Designing an antibody Fv against a bacterial pyridoxamine 5'-phosphate oxidase N-terminal domain-containing protein

Target sequence: MQALNQEVIEAWENREGAIVLTTISPEGIPNAIYAGCVYLHENKQIVVADNYFNKTKQNIENGSKGSILFLTKERKSYQLKGTFSYHHQGPLYEEMKRINPPQHPGHAAVALHIEEVYKGAERLN

Starting Fv, with the heavy and light chains each numbered sequentially: VH: EVQLVESGGGLVQPGGSLRLSCAASGFTLGNFFMTWVRQAPGKGLEWVSYIGREGRVIYYADSVKGRFTISRDNSKNTLYLQMNSLRAEDTAVYYCARAQFKEDLNGMDVWGQGTLVTVSS VL: DIQMTQSPSSLSASVGDRVTITCQASQDIGKYLNWYQQKPGKAPKLLIYDASVLHTGVPSRFSGSGSGTDFTFTISSLQPEDIATYYCQQNLVAPLTFGQGTKVEIK

Here is the predicted structure of the unmutated complex.
């Protein structure tokens, strides 16, 4: 798994608002949620706190690929596509717990293993 | 005037610790990535670490990972480097630099004058 | 990590000479290549970013070109104040590695 290009890191740091996490059911039905408790791990993967996942959790457990979509303050859109891993313990989970607001349950850390990076329609990798 | 000033360098024994500071003036530190670059005596530049605007994006060179900790306090306009388990090969002048990775400027455009760290018995 | 190899390691030239330094990346870095100047006893100074873009205030005798893995830095007419060590640096992906440097002297 490669570190992200600096352009993407710059854009990530310049996000505005919550990110959109998208998954797909085995039947091909998409589910999208806003997520605010997110971080970039070692310039390689995005981690999202599972505070209140339902259909998203089911889709990930069923092996869904998916995406994270975010907008920068300059209104540039970036999409990161890949596969997921689900962590109930270990370093990704513990970092999520440090960042997650203490009133939120923080059931697990969901990591997106990034395979494709897009700026609008343009593929960057 | 845009300026970065490093401090905290000195002589330290192997295995020791030292904390460097980098004070920014003339600009808001929180708008930039901040970088540490070092230069051993008579040698070239070696990139050490950077830290993102809010202190959450962090990356280290393999030579220092696990021993050095970069941090920032944007309210004090100051960047830090905590250096632990120091080795003779960490002897260098340490520069801080501000960085951007954007189309209109993509690099380290402001540098401090450096602070010398000597690791010796 | 991406290794950056500069050539030559040092050179000596006369005032007014054209000076060329090359930099090679161990993998394709697009145009994400910067050049820095470091005068003796001083901090580095950004001259060129994105392979060919002069930073604000940099004299036009400095130029850069290239993309992918092979890059060139040129001083069109060497001046006495250009005595320095010049470094290339890849700016595509961390760690943001430097070349070994090229020392330029006036003979």

All structures and binding effects described here are computational predictions, not measurements.

1. The first variant makes the substitution heavy F33->Y in CDR-H1, where the phenylalanine rests against I9, E10 and E13 of a target helix. Predicted affinity falls sharply, so the starting design remains the incumbent. The model cannot place the variant reliably on the target. Tyrosine adds only a hydroxyl, which suggests that a polar group at the tip of this ring has too little room or no suitable partner.

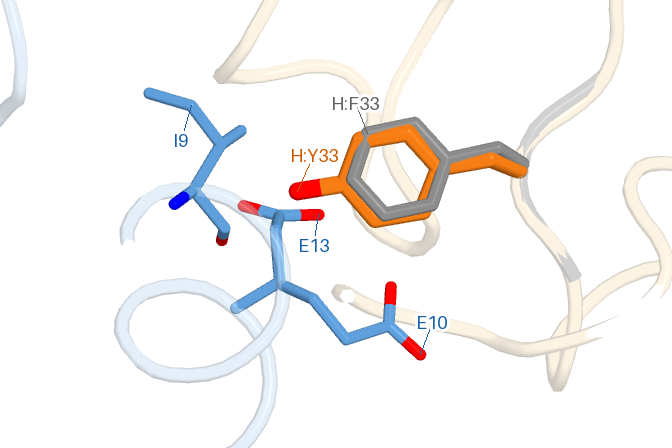
Heavy F33->Y is overlaid on the incumbent's pose beside target I9, E10 and E13, with the old side chain gray, the new one orange and target residues blue. Throughout, dashed lines are the polar contacts of just the one model drawn; the text counts only contacts that most of the models share.

2. Heavy R56->G, Y59->N and F101->I come together. In CDR-H2, R56 lies near the like-charged target R15 and Y59 packs against target E42 and N43; in CDR-H3, F101 covers target Q6 and E10. The variant is expected to be a much weaker binder and is dropped. No dependable binding geometry emerges. Any relief of charge repulsion may be outweighed by the loss of the aromatic rings, although the substitutions cannot be judged separately.

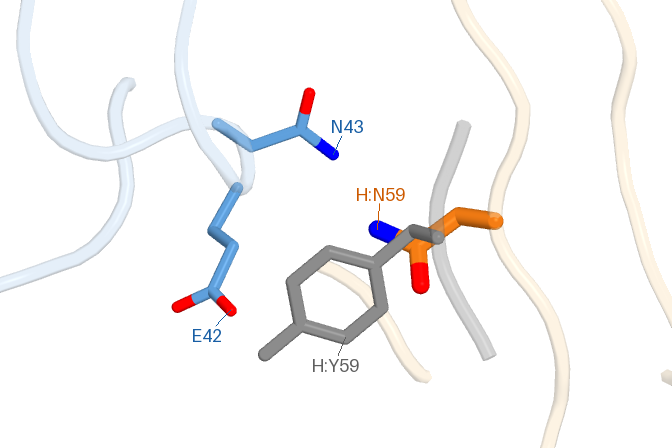
Heavy Y59->N is shown with target E42 and N43.

3. Heavy F101->V is paired with light L92->Q. Heavy F101 lies over target Q6 and E10, while light L92, in CDR-L3, contacts target N5 and forms a backbone-to-backbone hydrogen bond with Q6. The modelled interface deteriorates badly, and the incumbent stays. The variant's position on the target is uncertain. Glutamine could in principle keep the backbone bond, whereas valine cannot match a ring's reach, making the heavy substitution a plausible but unproven cause.

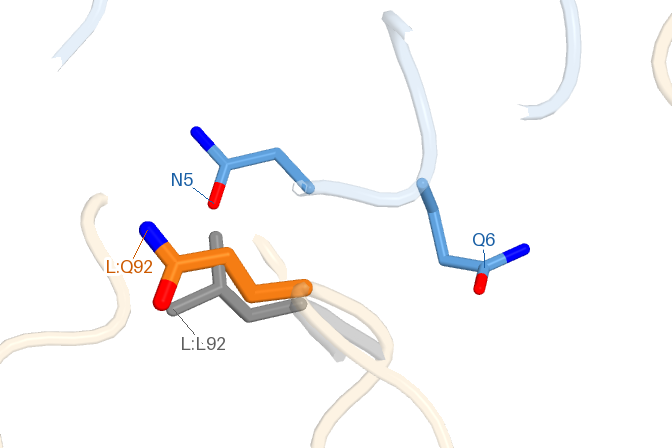
Light L92->Q appears beside target N5 and Q6.

4. Heavy Y50->D alone replaces a CDR-H2 tyrosine that hydrogen-bonds to target Q6 and N43 and also packs against Q6. This is expected to reduce affinity greatly, and it is not kept. The model finds no convincing complex. Aspartate is probably too short to bridge the target's helix and loop as tyrosine does, and it brings negative charge to an already acidic surface.

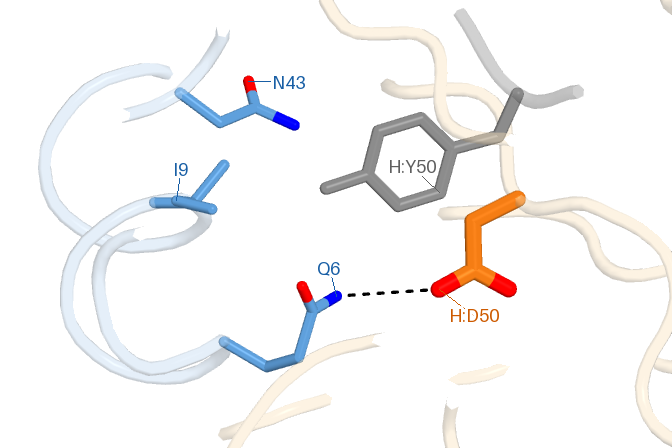
Heavy Y50->D is drawn with target Q6, I9 and N43.

5. Heavy F33->Y returns, joined by heavy G52->H and R53->Y. F33 sits on target I9, E10 and E13, and G52 only grazes E13. R53 forms a salt bridge with target E10 and a hydrogen bond, involving backbone, to E13. Predicted affinity drops steeply, leaving the incumbent in place. With no trustworthy pose, little can be assigned to any one change. Losing the salt bridge could hurt, but F33->Y produces a large loss by itself.

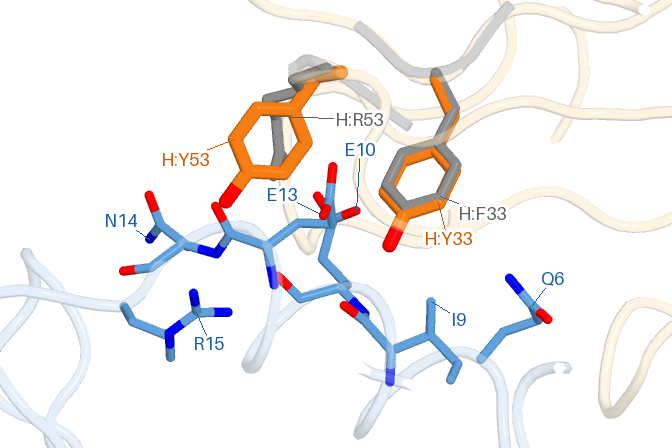
Heavy F33->Y and R53->Y are overlaid on the incumbent's pose near target Q6, I9, E10, E13, N14 and R15.

6. This variant combines heavy F33->Y with heavy Y50->W, changing both the ring on target I9, E10 and E13 and the ring that hydrogen-bonds to target Q6 and N43. A far weaker binder is expected, and both substitutions are discarded. The docking is again unresolved. Tryptophan lacks tyrosine's hydroxyl and has a different shape, but the presence of F33->Y obscures its own effect.

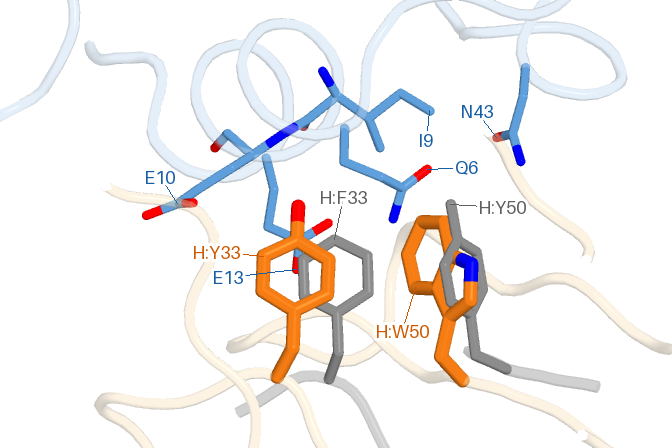
Heavy Y50->W and F33->Y are shown among target Q6, I9, E10, E13 and N43.

7. Heavy F101->M is tested alone, exchanging the ring over target Q6 and E10 for a flexible hydrophobic chain. The modelled interface deteriorates severely, so F101 stays. The variant has no well-defined placement. Hydrophobicity alone seems insufficient here: a broad, rigid face may be needed against the helix, which would also fit the earlier variants carrying isoleucine and valine.

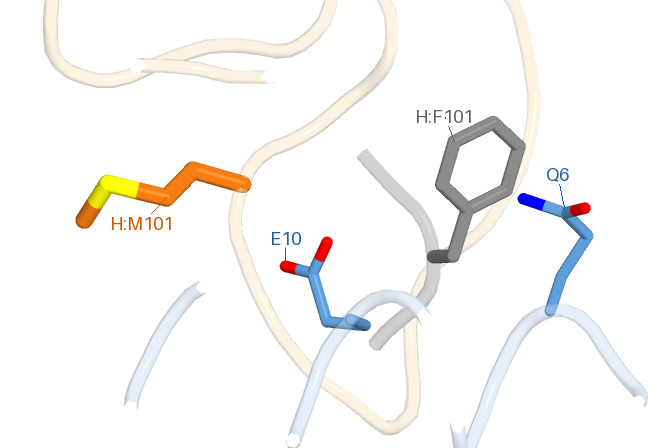
Heavy F101->M is superimposed on the incumbent's pose beside target Q6 and E10.

8. Heavy Y50->M and F101->W are combined with light L92->I. The original residues contact target Q6 and N43, Q6 and E10, and N5 and Q6, respectively. Predicted affinity falls, though less drastically than in the earlier variants, and the incumbent holds. Heavy W101 keeps the old contacts and reaches target E7, and light I92 behaves like leucine, but heavy M50 merely brushes Q6. Elsewhere, heavy R53 gains target N14 and heavy V57 gains I9, while heavy Y59 and K65 lose target E42 and heavy K102 loses its packing on E10. The missing tyrosine hydrogen bonds are a likely part of the cost.

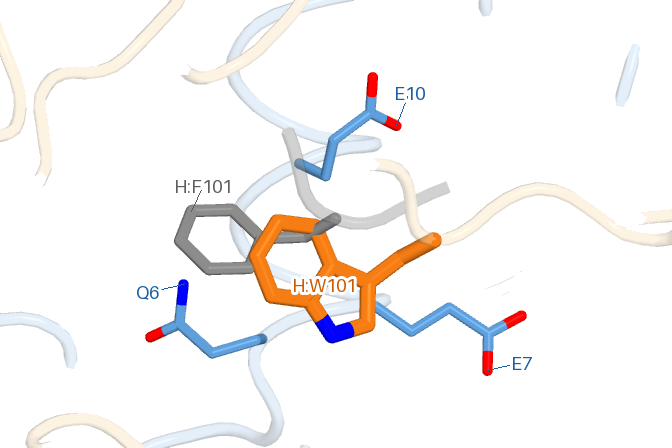
Heavy F101->W is drawn against target Q6, E7 and E10.

9. Light L92->F and L96->V both alter CDR-L3, where L92 meets target N5 and the Q6 backbone and L96 packs against Q6. The pair is expected to reduce affinity substantially and is set aside. No reliable arrangement of the complex is found. A shorter residue at light 96 might leave a gap beside Q6, although this variant alone cannot separate that from an effect of the new ring.

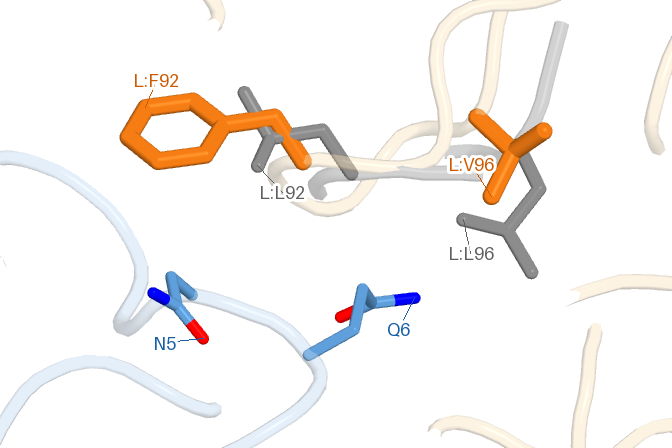
Light L92->F and L96->V are shown with target N5 and Q6.

10. Light L92->F now comes with light N91->P. N91 makes only glancing contact with target Q6, while L92 supplies the packing on N5 and the backbone bond to Q6. Predicted affinity is essentially unchanged, and the incumbent is retained. P91 stays at the margin, and F92 reproduces leucine's contacts. Phenylalanine is therefore tolerated at light 92, at least beside proline, which points to L96->V as the likelier problem in variant 9.

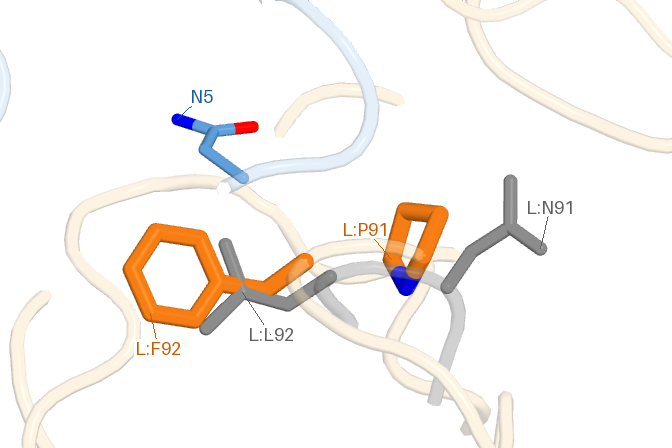
Light L92->F and N91->P appear next to target N5.

11. Heavy Y50->F accompanies light Y32->L and V93->S. Heavy Y50 hydrogen-bonds to target Q6 and N43, light Y32 in CDR-L1 skims target E7, and light V93 packs on target A3. The result is expected to be a much weaker binder and is not carried forward. Its binding mode is unclear. Phenylalanine keeps the ring but cannot make the hydroxyl's hydrogen bonds, a plausible cost, though either light substitution may contribute.

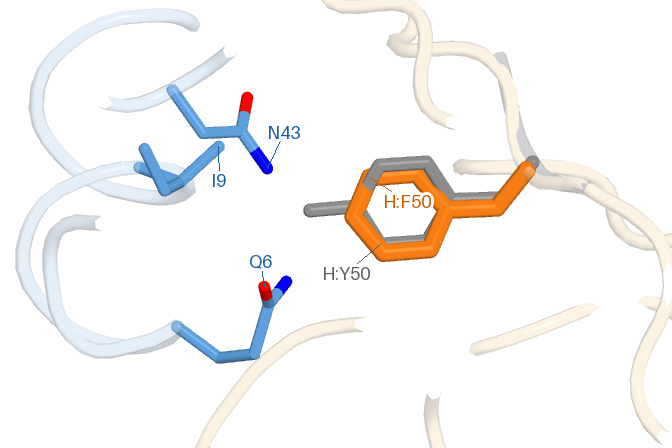
Heavy Y50->F is laid over the incumbent's pose with target Q6, I9 and N43.

12. Heavy F33->W is paired with heavy V57->I. F33 contacts target I9, E10 and E13, whereas V57, in CDR-H2, reaches only E13. The modelled interface improves, and this variant becomes the incumbent. W33 still packs on I9 and E13 and now hydrogen-bonds to E10, while I57 extends to target I9, W12 and the strand residue L40. Heavy E54 gains a hydrogen bond involving backbone with E13; heavy K102 stops packing on E10, and light L96 on Q6. The indole NH may offer a better-placed donor than tyrosine's hydroxyl, and isoleucine appears to fill a hydrophobic patch, but the credit belongs to the pair.

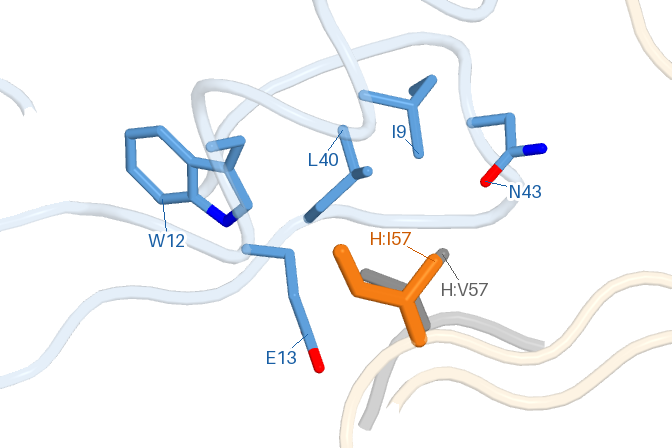
Heavy V57->I is shown with target I9, W12, E13, L40 and N43.

13. Light L96->F changes a leucine that has no consistent target contact in the new incumbent. Predicted affinity rises, and the substitution is carried forward. F96 packs against target Q6, restoring a contact lost in the previous step. As the only change, it can take the credit. The larger ring probably fills space beside Q6, consistent with the suspicion that valine is too small here.

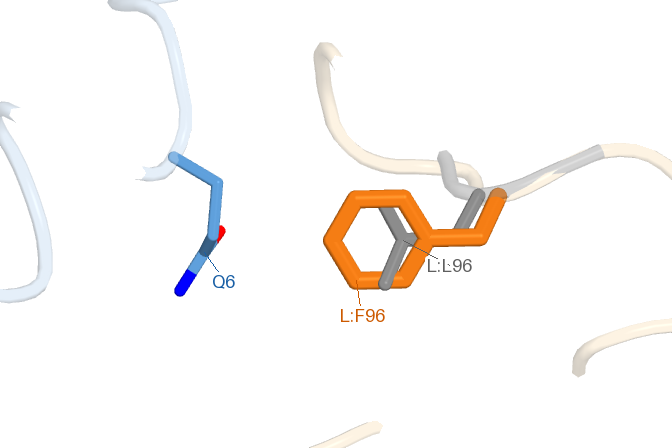
Light L96->F is drawn beside target Q6.

14. Heavy G30->S is introduced with light L92->N and V93->I. Heavy G30, in CDR-H1, makes no lasting target contact; light L92 touches target N5 and bonds to the Q6 backbone, and light V93 touches A3. The modelled interface deteriorates, so the incumbent remains variant 13. Heavy S30 is still out of contact. Light N92 keeps the backbone bond but gives up packing on N5, while I93 spreads across target Q2, A3 and N5. These contacts do not readily explain the decline.

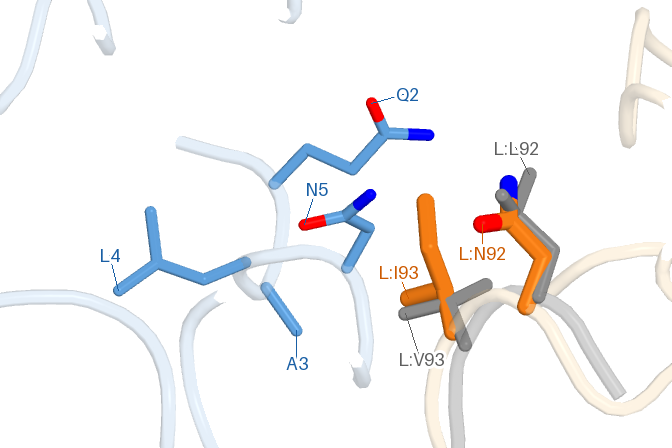
Light V93->I and L92->N are shown along target Q2, A3, L4 and N5.

15. The same light L92->N and V93->I, replacing the residues at target N5, Q6 and A3, now come with heavy A99->F. This CDR-H3 alanine has no stable contact with the target. The variant is expected to be a stronger binder and takes over as the incumbent with all three substitutions. Heavy F99 packs on target Q6, and the light pair makes the same contacts as in variant 14. Heavy R53 also gains packing on target E13, and heavy F101 on E7. Another ring around Q6 is an attractive explanation, but this variant also lacks heavy G30->S, so the comparison does not isolate F99.

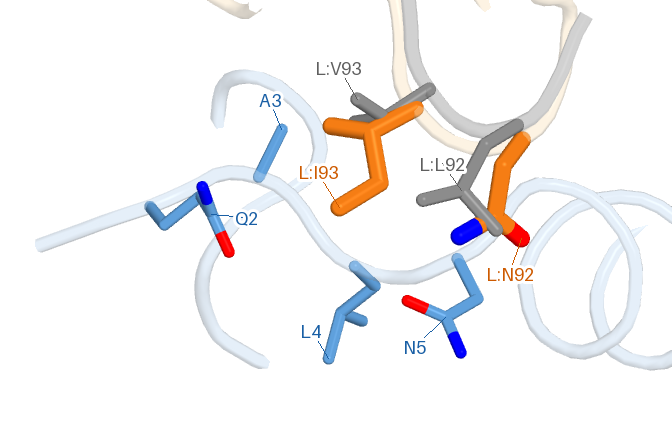
Light V93->I and L92->N appear with target residues Q2 through N5.

16. Heavy Y50->L replaces the tyrosine that still packs on target Q6 and hydrogen-bonds to Q6 and N43. Predicted affinity falls a long way, and the incumbent is kept. L50 hardly reaches Q6. Heavy Y59 takes up hydrogen bonds to Q6 and N43, but heavy W33 loses its packing on target E13, heavy I57 loses I9, and heavy R53 rearranges its bonding to E13. Y50 seems to help seat the neighbouring residues, a role that replacement hydrogen bonds do not fill.

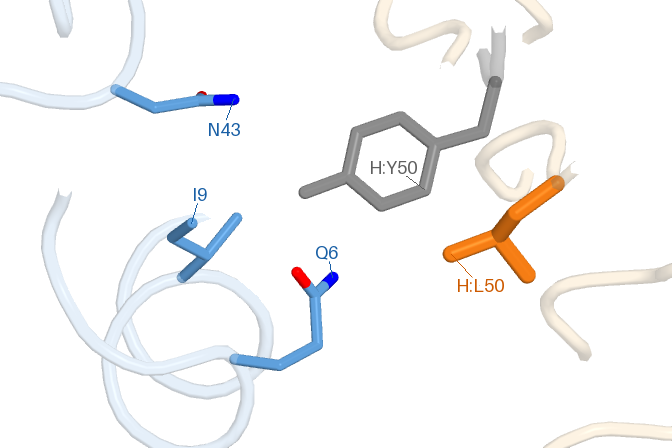
Heavy Y50->L is drawn with target Q6, I9 and N43.

17. Heavy Y50->A is combined with the reversion light I93->V, changing the link to target Q6 and N43 and the residue covering Q2, A3 and N5. This is expected to reduce affinity markedly, and neither is adopted. Heavy A50 has no sustained contact, and light V93 only grazes target A3, L4 and N5. Heavy Y59 again moves onto Q6 and N43, while heavy W33 loses I9 and E13 and heavy R53 loses its hydrogen bond to E13. The resemblance to variant 16 implicates the missing tyrosine, though the reversion may add to the loss.

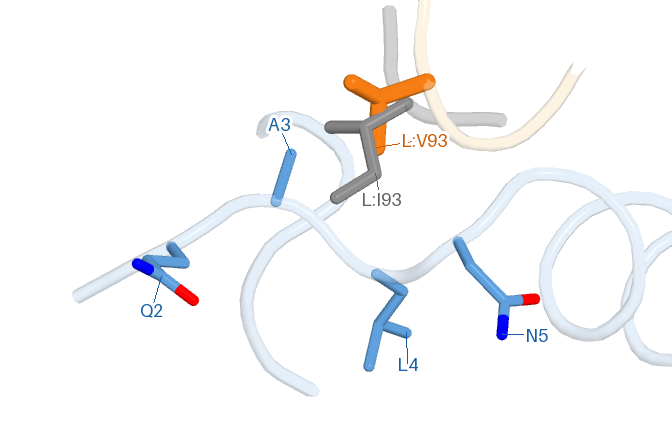
Light I93->V is shown beside target Q2, A3, L4 and N5.

The best design overall is variant 15, carrying heavy F33->W, V57->I and A99->F and light L92->N, V93->I and L96->F. Its interface is modelled with confidence, and it is expected to be a much stronger binder than the starting design.

Final sequence: VH: EVQLVESGGGLVQPGGSLRLSCAASGFTLGNFWMTWVRQAPGKGLEWVSYIGREGRIIYYADSVKGRFTISRDNSKNTLYLQMNSLRAEDTAVYYCARFQFKEDLNGMDVWGQGTLVTVSS VL: DIQMTQSPSSLSASVGDRVTITCQASQDIGKYLNWYQQKPGKAPKLLIYDASVLHTGVPSRFSGSGSGTDFTFTISSLQPEDIATYYCQQNNIAPFTFGQGTKVEIK

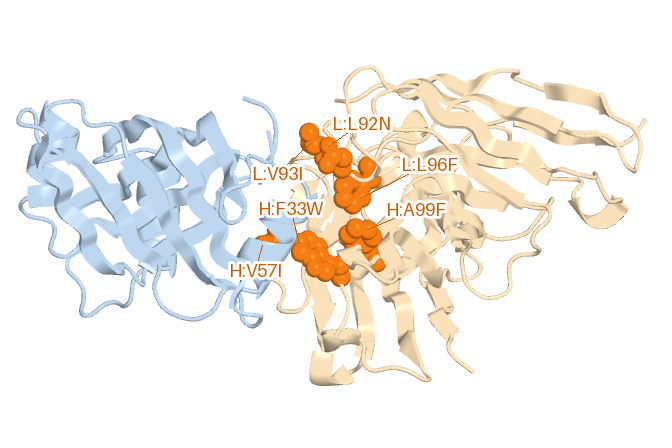
The whole final complex has the target in pale blue, the binder in pale orange and the side chains that differ from the start as orange spheres.

The predictions favor a binder that surrounds target Q6 with aromatic side chains: tyrosine at heavy 50, which also hydrogen-bonds to target N43, and phenylalanine at heavy 99, heavy 101 and light 96. Farther along the helix, they favor tryptophan at heavy 33, donating a hydrogen bond to target E10, together with isoleucine at heavy 57 against target I9 and L40. Heavy R53 and the framework residue heavy K65 supply positive partners for target E10 and E42, and heavy Y59 covers the E42 and N43 loop, although none of these is tested alone.

Near the target's N-terminus, light 92 keeps its backbone bond to Q6 with several different side chains. Light I93 packs along target Q2, A3 and N5, and light Q27 hydrogen-bonds to Q2. The predictions argue against replacing heavy Y50, putting tyrosine at heavy 33 or using a non-aromatic residue at heavy 101, and, less directly, against shortening light 96.